Student: How can a binder grip a site that is partly greasy and partly charged? The target, N-acetylgalactosamine-specific phosphotransferase enzyme IIB component 1 from Escherichia coli, has hydrophobic helical surface beside loops bearing basic and aromatic residues.

The target sequence is: MTSPNILLTRIDNRLVHGQVGVTWTSTIGANLLVVVDDVVANDDIQQKLMGITAETYGFGIRFFTIEKTINVIGKAAPHQKIFLICRTPQTVRKLVEGGIDLKDVNVGNMHFSEGKKQISSKVYVDDQDLTDLRFIKQRGVNVFIQDVPGDQKEQIPD

The starting minibinder, of 89 residues, is: GPKKTALRMKQLIEDDKEELEDLQFLKTIVEGRIKRSGGKEPEPLMLKAILKLYIKQTQAKIAAATAARAAFMAKHGLTEAEVDAVSHN

A model of the two together, with the target as the first chain:
Amino acid sequence: MTSPNILLTRIDNRLVHGQVGVTWTSTIGANLLVVVDDVVANDDIQQKLMGITAETYGFGIRFFTIEKTINVIGKAAPHQKIFLICRTPQTVRKLVEGGIDLKDVNVGNMHFSEGKKQISSKVYVDDQDLTDLRFIKQRGVNVFIQDVPGDQKEQIPD
Amino acid sequence: GPKKTALRMKQLIEDDKEELEDLQFLKTIVEGRIKRSGGKEPEPLMLKAILKLYIKQTQAKIAAATAARAAFMAKHGLTEAEVDAVSHN
Repeated sequence: MTSPNILLTRIDNRLVHGQVGVTWTSTIGANLLVVVDDVVANDDIQQKLMGITAETYGFGIRFFTIEKTINVIGKAAPHQKIFLICRTPQTVRKLVEGGIDLKDVNVGNMHFSEGKKQISSKVYVDDQDLTDLRFIKQRGVNVFIQDVPGDQKEQIPD
Repeated sequence: GPKKTALRMKQLIEDDKEELEDLQFLKTIVEGRIKRSGGKEPEPLMLKAILKLYIKQTQAKIAAATAARAAFMAKHGLTEAEVDAVSHN
């Protein structure tokens, strides 16, 4: 028995967007993007738009709720090199609590909103975000901030 | 404070500008699909129309937010240099 081959999990408030998503997929050698978001899992238009992007650049794409991800990701075939895309640290925490074994979590882009403070050029967090990121890190996951491949990796504040 | 508020308004505008860039990139992808299919597929034509609407909405949001921020800065006597000086907080 083998665990699913999850190469990276990225937190990005815009999920898969522009060349950032394509560049990350290519750089890590993934062939399957799994977008984990309860809203997008039920948004036909967003799925069609991301689907055309995936087709154009030659990678697979799936859209799951958090619950479905927990239930089905372990059934991935060994040749599926998976890039997980999540909107928030809360989503990633739920995956870890659901028993998914994550090695690396990239904090990519987290937008400002009321009550958030900046911890990196592209990363704004509130107390709940930090609690969730620390929970993930405490479970042995390598949590690092990096916007694009080639940027220096940064740590979340202790 | 008003300087920190103006900085946060700037970040929200920059986030919307990034969204606009992403929508324009995606529109280019959809246009390429339309060209390759000779305009025969109804779904990419529908998606292009939706993207045109999203782009227009995002442009209007940026314009309104930019004007609101300019008014806020004028009301509080702020300059961009003063606001930029707090960007490391």

Tutor: It has to cover the nonpolar surface while finding partners for any polar groups it buries. None of these binders has been made or assayed, so all structures and binding effects are predictions.

Student: The first step changes the binder with D22Q and L26A. In its first helix, Asp22 forms a salt bridge with target Arg14 and a hydrogen bond with His17, while Leu26 rests against target Leu49. What happens?

Tutor: The pair is predicted to impair binding greatly, so the start remains the working design. The binder shifts, with Gln22 bonding to the target backbone at Gly18 and Gln19, and Ala26 meeting Ile52. Losing either the charge pair or the leucine's bulk could be responsible.

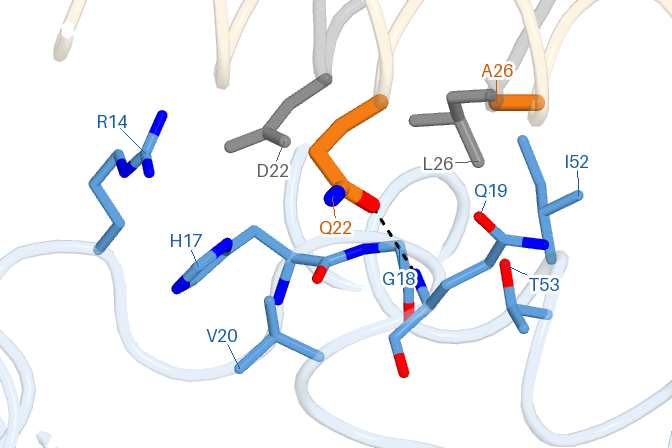
D22Q and L26A near target Arg14, His17, Gly18, Gln19 and Ile52, with old side chains gray, new ones orange and target residues blue. In every panel, a dashed line is a polar contact in that particular model; the discussion ignores those that don't recur across predictions.

Student: What about D15Q? Asp15, also in the first helix, lies against target His111.

Tutor: This is predicted to improve binding and becomes the working design. Gln15 keeps that contact, reaches target Phe112 and hydrogen-bonds to its backbone. An amide can donate a hydrogen bond where a carboxylate cannot, which may explain the gain.

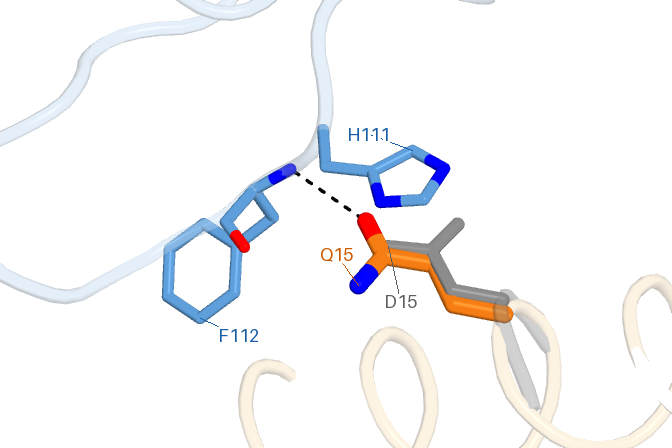
D15Q beside target His111 and Phe112.

Student: Next come L12Y, R33I and Q57E. Leu12 touches target Phe112, Arg33 meets target Ile52 and pairs with Glu55, and Gln57, in the second helix, has no steady partner.

Tutor: By the model, this variant is less likely to bind, and it is dropped. Tyr12 still touches Phe112, Ile33 only grazes Ile52, and Glu57 stays off the interface. Salt bridges to target Glu55 and, from binder Glu18, to Arg14 disappear. Those losses may matter, but no single change can be blamed.

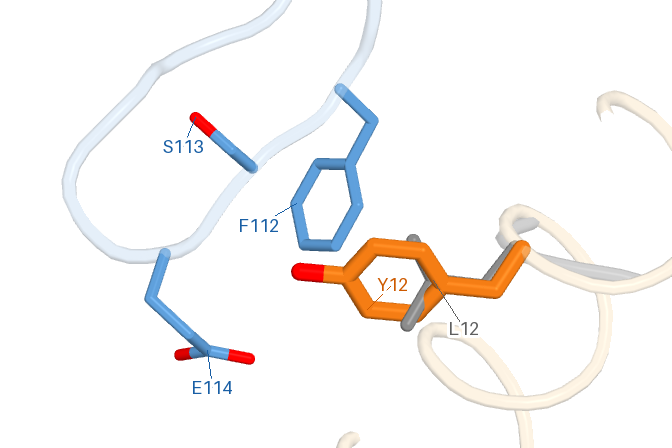
L12Y beside target Phe112, Ser113 and Glu114.

Student: And E18H? Glu18, midway along the first helix, forms salt bridges with target Arg14 and Lys122.

Tutor: It is predicted to impair binding, so glutamate stays. His18 retains only a backbone hydrogen bond with Arg14. A mostly neutral ring probably fails to engage this basic patch.

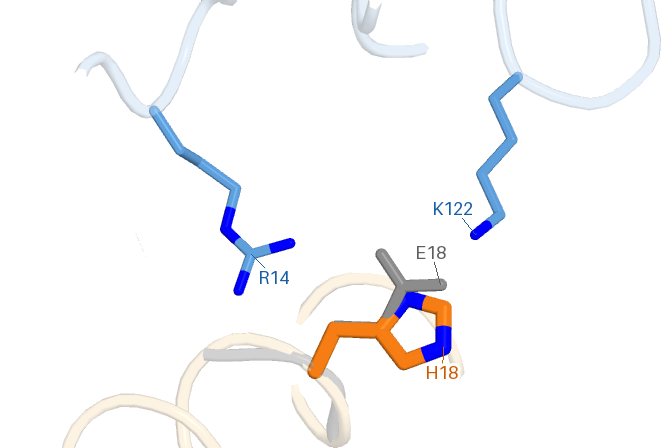
E18H with target Arg14 and Lys122.

Student: How do R8N and I29L fare? Arg8 touches target Phe112 and pairs with Glu114. Farther along the helix, Ile29 sits against target Ile52, Thr56 and Tyr57.

Tutor: Together they make the design more likely to bind, by the model, and both are kept. Asn8 holds Phe112 without the salt bridge. Leu29 trades Ile52 for target Thr53, and binder Leu47 picks up Ile52. Leucine's shape may fit better, though its effect is not isolated.

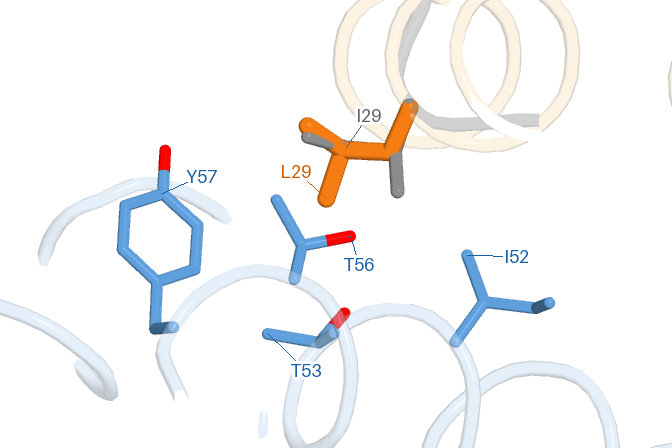
I29L among target Ile52, Thr53, Thr56 and Tyr57.

Student: What of Q11V with Q15W? Gln11 touches target Phe112 and hydrogen-bonds to Tyr124, and Gln15 bonds to the Phe112 backbone.

Tutor: They are predicted to impair binding and are set aside. Val11 touches Tyr124, and Trp15 spreads over target Met110, His111, Phe112 and Tyr124, but the hydrogen bonds are gone. Broader contact apparently does not make up for them.

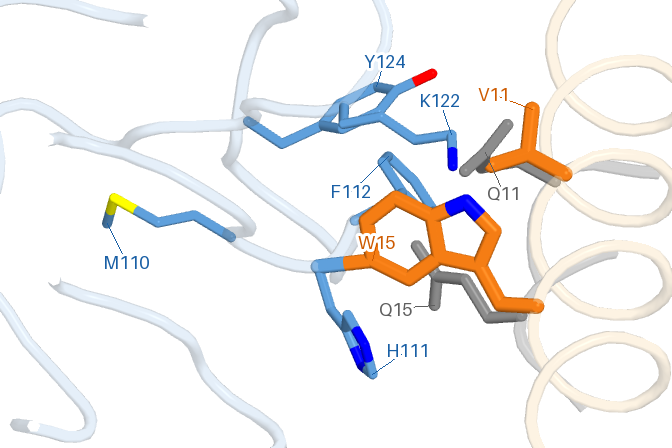
Q11V and Q15W near target Met110, His111, Phe112 and Tyr124.

Student: Suppose those glutamines change through Q11R and Q15N, along with R33I, where the arginine pairs with target Glu55?

Tutor: Predicted binding is about the same, so the working design stands. Arg11 bonds to target Gln118 and Tyr124, Asn15 keeps the backbone bond, and Ile33 merely brushes the target helix. Gains and losses may cancel, or each may be small.

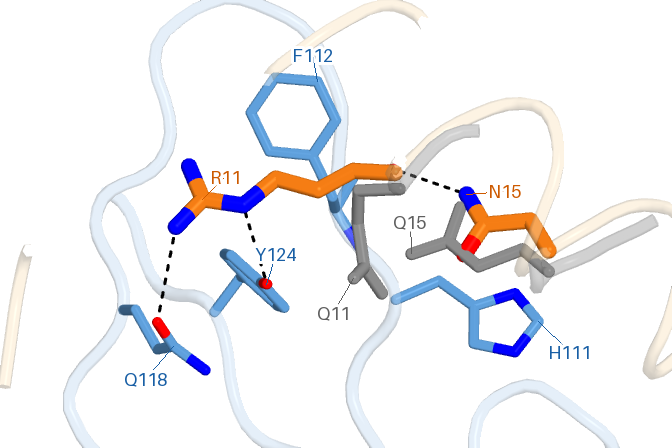
Q11R and Q15N with target His111, Phe112, Gln118 and Tyr124.

Student: What does Q11R do alone, replacing the glutamine against target Phe112 and Tyr124?

Tutor: It leaves predicted binding essentially unchanged and is not adopted here. Arginine preserves those contacts and adds a hydrogen bond to target Gln118, while binder Glu43 loses its salt bridge to target Lys48. The extra bond seems to bring little net benefit.

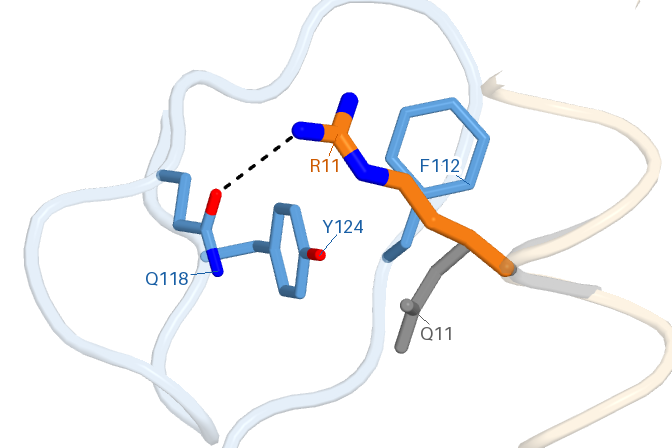
Q11R beside target Phe112, Gln118 and Tyr124.

Student: And Q15D, putting aspartate back where glutamine meets target His111 and Phe112?

Tutor: That design is less likely to bind, by the model, so Gln15 stays. Asp15 touches only His111, and binder Gln11 also loses its bond to target Tyr124. This supports the idea that the Phe112 backbone bond steadies this stretch of helix.

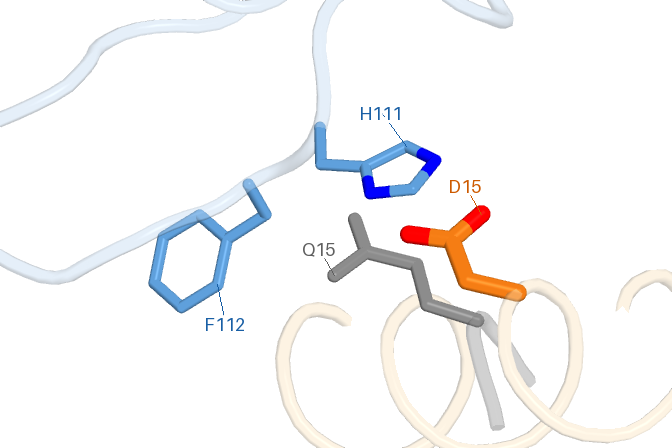
Q15D with target His111 and Phe112.

Student: Q15N alone puts a shorter amide against the same target residues. Does length matter?

Tutor: The model sees little difference in binding, and the working design is unchanged. Asn15 gives up packing against Phe112 but still bonds to its backbone, and binder Glu18 gains a bond to His111. The amide seems to count more than the reach.

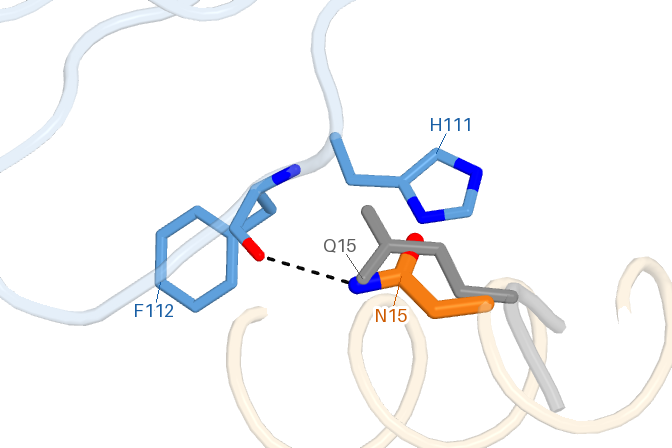
Q15N with target His111 and Phe112.

Student: What about E18D, shortening the acid that pairs with target Arg14 and Lys122?

Tutor: Predicted binding holds level, so Glu18 remains. Asp18 keeps only the Lys122 salt bridge. Unlike histidine, it still engages the basic patch through its side chain, which may be enough.

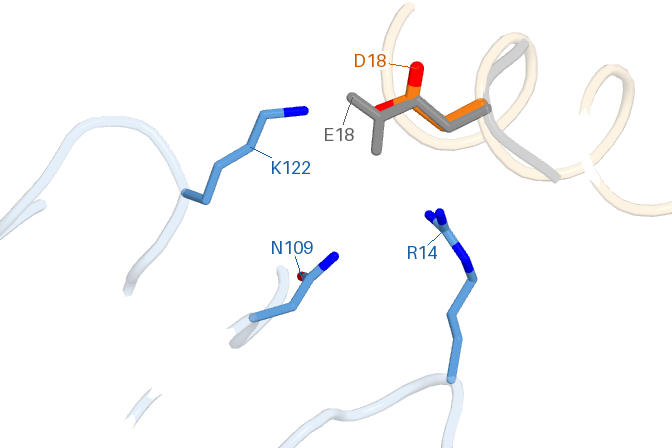
E18D near target Arg14, Asn109 and Lys122.

Student: Now N8I, E18Q and L29H. Asn8 touches target Phe112, Glu18 has its salt bridges, and Leu29 lies against target Thr53, Thr56 and Tyr57.

Tutor: This variant is far less likely to bind, by the model, and is discarded. Ile8 keeps Phe112, but Gln18 hardly reaches Arg14 or Lys122, and His29 loses Thr53. Weakened polar contacts and a polar ring in a leucine's place could both contribute.

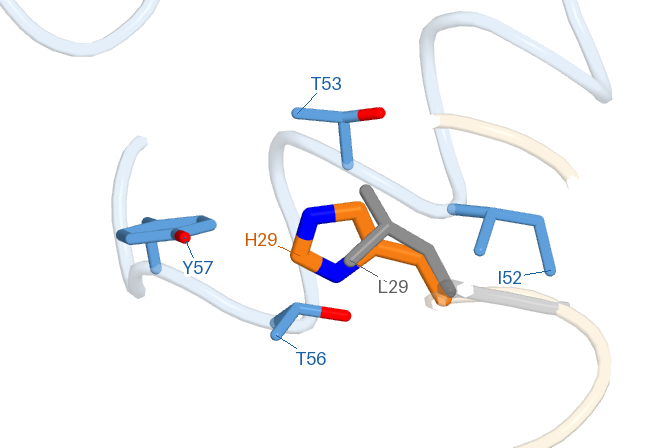
L29H among target Ile52, Thr53, Thr56 and Tyr57.

Student: What if Q11R, Q15N and E18D come together? The old residues bond to target Tyr124, the Phe112 backbone and the basic patch, respectively.

Tutor: The combination is predicted to improve binding slightly and becomes the working design. Arg11 and Asn15 preserve the hydrogen bonds, while Asp18 pairs with target Arg14 and bonds to His111. Binder Glu21 also reaches Arg14, and binder Arg36 pairs with target Glu55. Each change is neutral alone, so perhaps together they let the helix settle a little better.

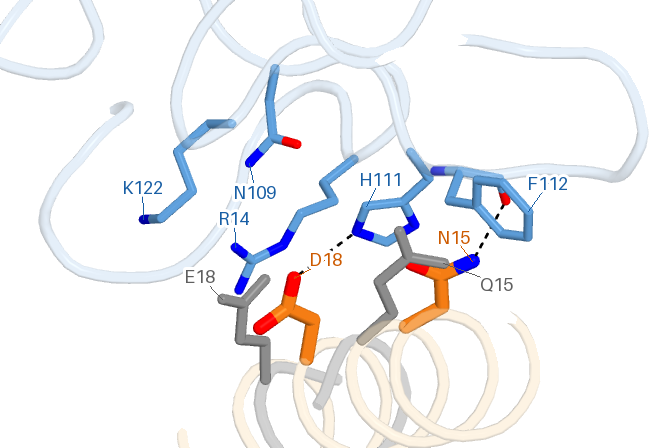
E18D and Q15N near target Arg14, His111, Phe112 and Lys122.

Student: And S37K? Ser37, late in the first helix, makes no lasting contact with the target.

Tutor: It has no clear effect on predicted binding and is left out. Lys37 finds no steady partner either, probably because it sits too far away.

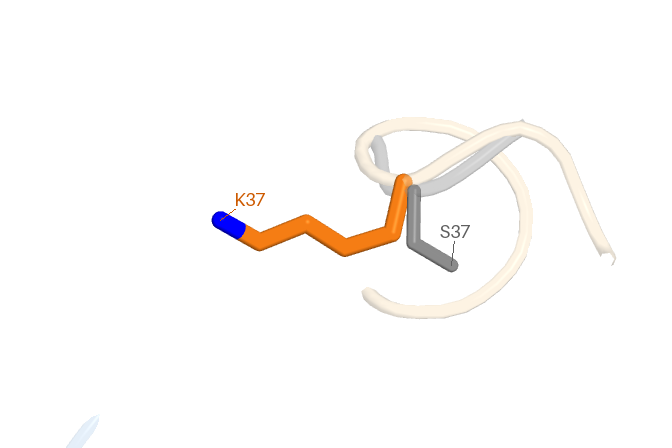
S37K, with no target residue close enough to draw.

Student: How about D18Q, M46F and Y54W? Asp18 engages target Arg14 and His111. In the second helix, Met46 grazes target Ile45, and Tyr54 grazes Ile45 and Gln46.

Tutor: The variant is about as likely to bind, by the model, and is not kept. Gln18 hydrogen-bonds to Arg14 and His111, Phe46 has no stable contact, and Trp54 reaches target Leu49. Hydrogen bonds may substitute for charge at position 18, although the tryptophan could be masking a loss.

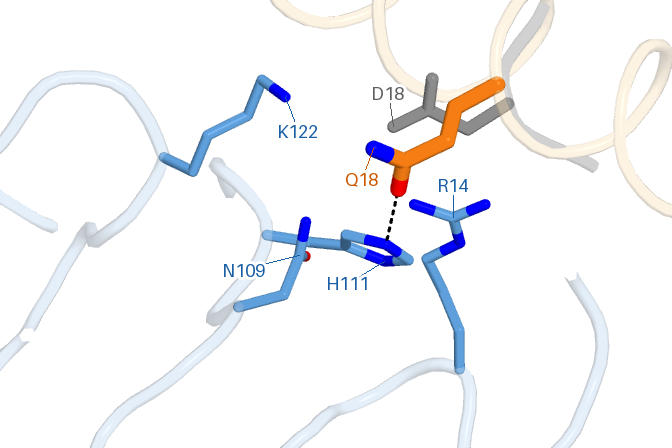
D18Q near target Arg14, Asn109, His111 and Lys122.

Student: What does H88D do? His88 sits in the binder's tail, without a steady target partner.

Tutor: It is predicted to improve binding slightly and is carried forward. Asp88 lies against target Lys117 and hydrogen-bonds to the Gln118 backbone. The nearby lysines plausibly favor an acid, though no salt bridge appears.

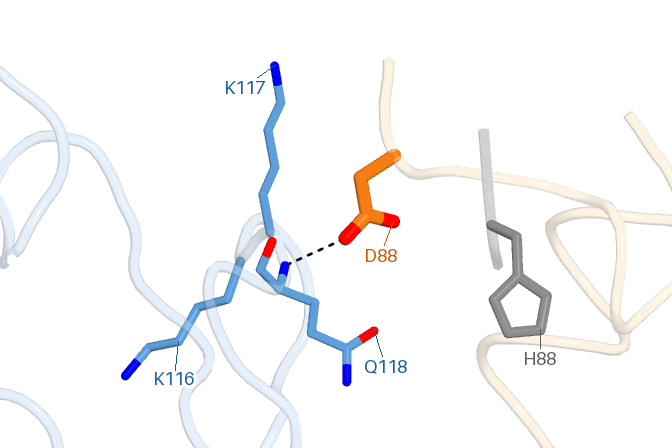
H88D near target Lys116, Lys117 and Gln118, with the old binder laid onto the new pose.

Student: And R33I by itself, removing that arginine's salt bridge to target Glu55?

Tutor: Predicted binding scarcely moves, and Arg33 stays. Ile33 skims target Ile52 and Thr56, while binder Leu29 gains those residues and loses Tyr57. The salt bridge seems dispensable, perhaps because water competes well for surface charges.

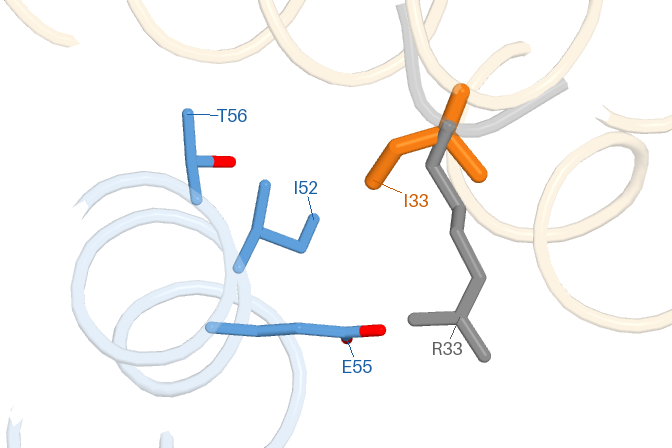
R33I beside target Ile52, Glu55 and Thr56.

Student: What about E14I and N89Q? Glu14 lightly touches target Tyr124, and the terminal Asn89 brushes target Lys117.

Tutor: Binding is predicted to stay much the same, so neither is retained. Ile14 has no steady contact, and Gln89 makes a backbone hydrogen bond with Lys117. Binder Asp18 loses target His111, which may offset that gain.

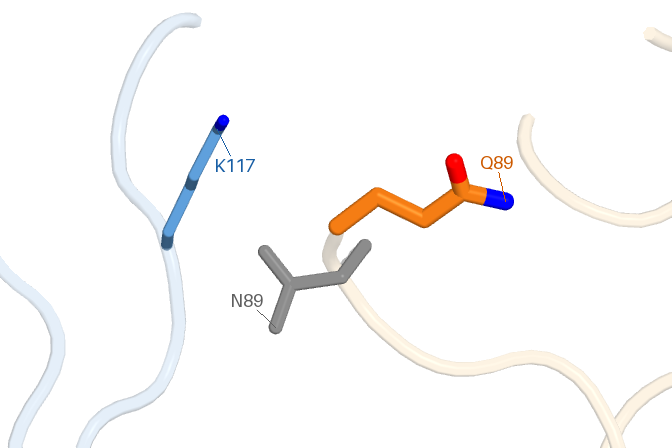
N89Q beside target Lys117.

Student: Which design comes out best overall?

Tutor: The one carrying R8N, Q11R, D15N, E18D, I29L and H88D. By the model, it is far more likely to bind than the start, and its interface is confidently predicted.

Its sequence is: GPKKTALNMKRLIENDKDELEDLQFLKTLVEGRIKRSGGKEPEPLMLKAILKLYIKQTQAKIAAATAARAAFMAKHGLTEAEVDAVSDN

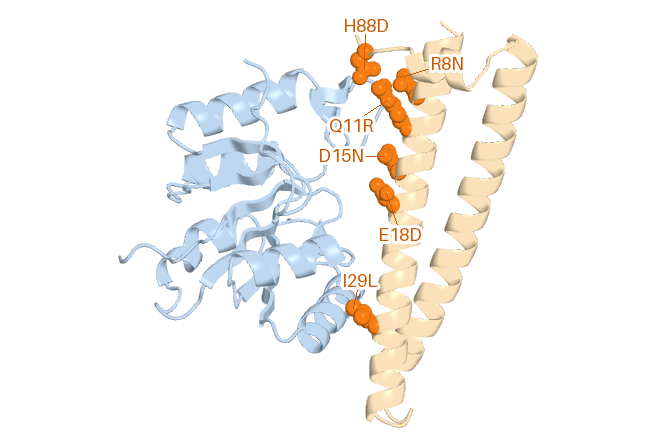
The whole final complex, with the target pale blue, the binder pale orange and side chains that differ from the start as orange spheres.

Student: So what does this target want from a binder?

Tutor: The predictions favor a helix with a polar stretch followed by a hydrophobic one. The clearest preference is an amide at binder position 15, glutamine or asparagine, bonding to the target's Phe112 backbone. Position 11 accepts glutamine or arginine against target Tyr124. Position 18 favors a side chain that engages the patch around target Arg14, with either acid serving and glutamine tolerated in one combination. Binder Asp22 also pairs with Arg14, and an aspartate at 88 adds a little.

In the hydrophobic stretch, the favored design sets binder Phe25, Leu26, Leu29 and Val30, with Leu47, Ile50 and Leu51 from the second helix, against the target surface from Ile45 to Tyr57. Support there comes from contacts and combined changes only.

The predictions argue against aspartate at 15, histidine at 18, trading the hydrogen bonds at 11 and 15 for nonpolar contact, and giving up Asp22 and Leu26 together. Histidine at 29 is suspect but never isolated. Changes at the rim, such as binder positions 33 and 37, are expected to matter little.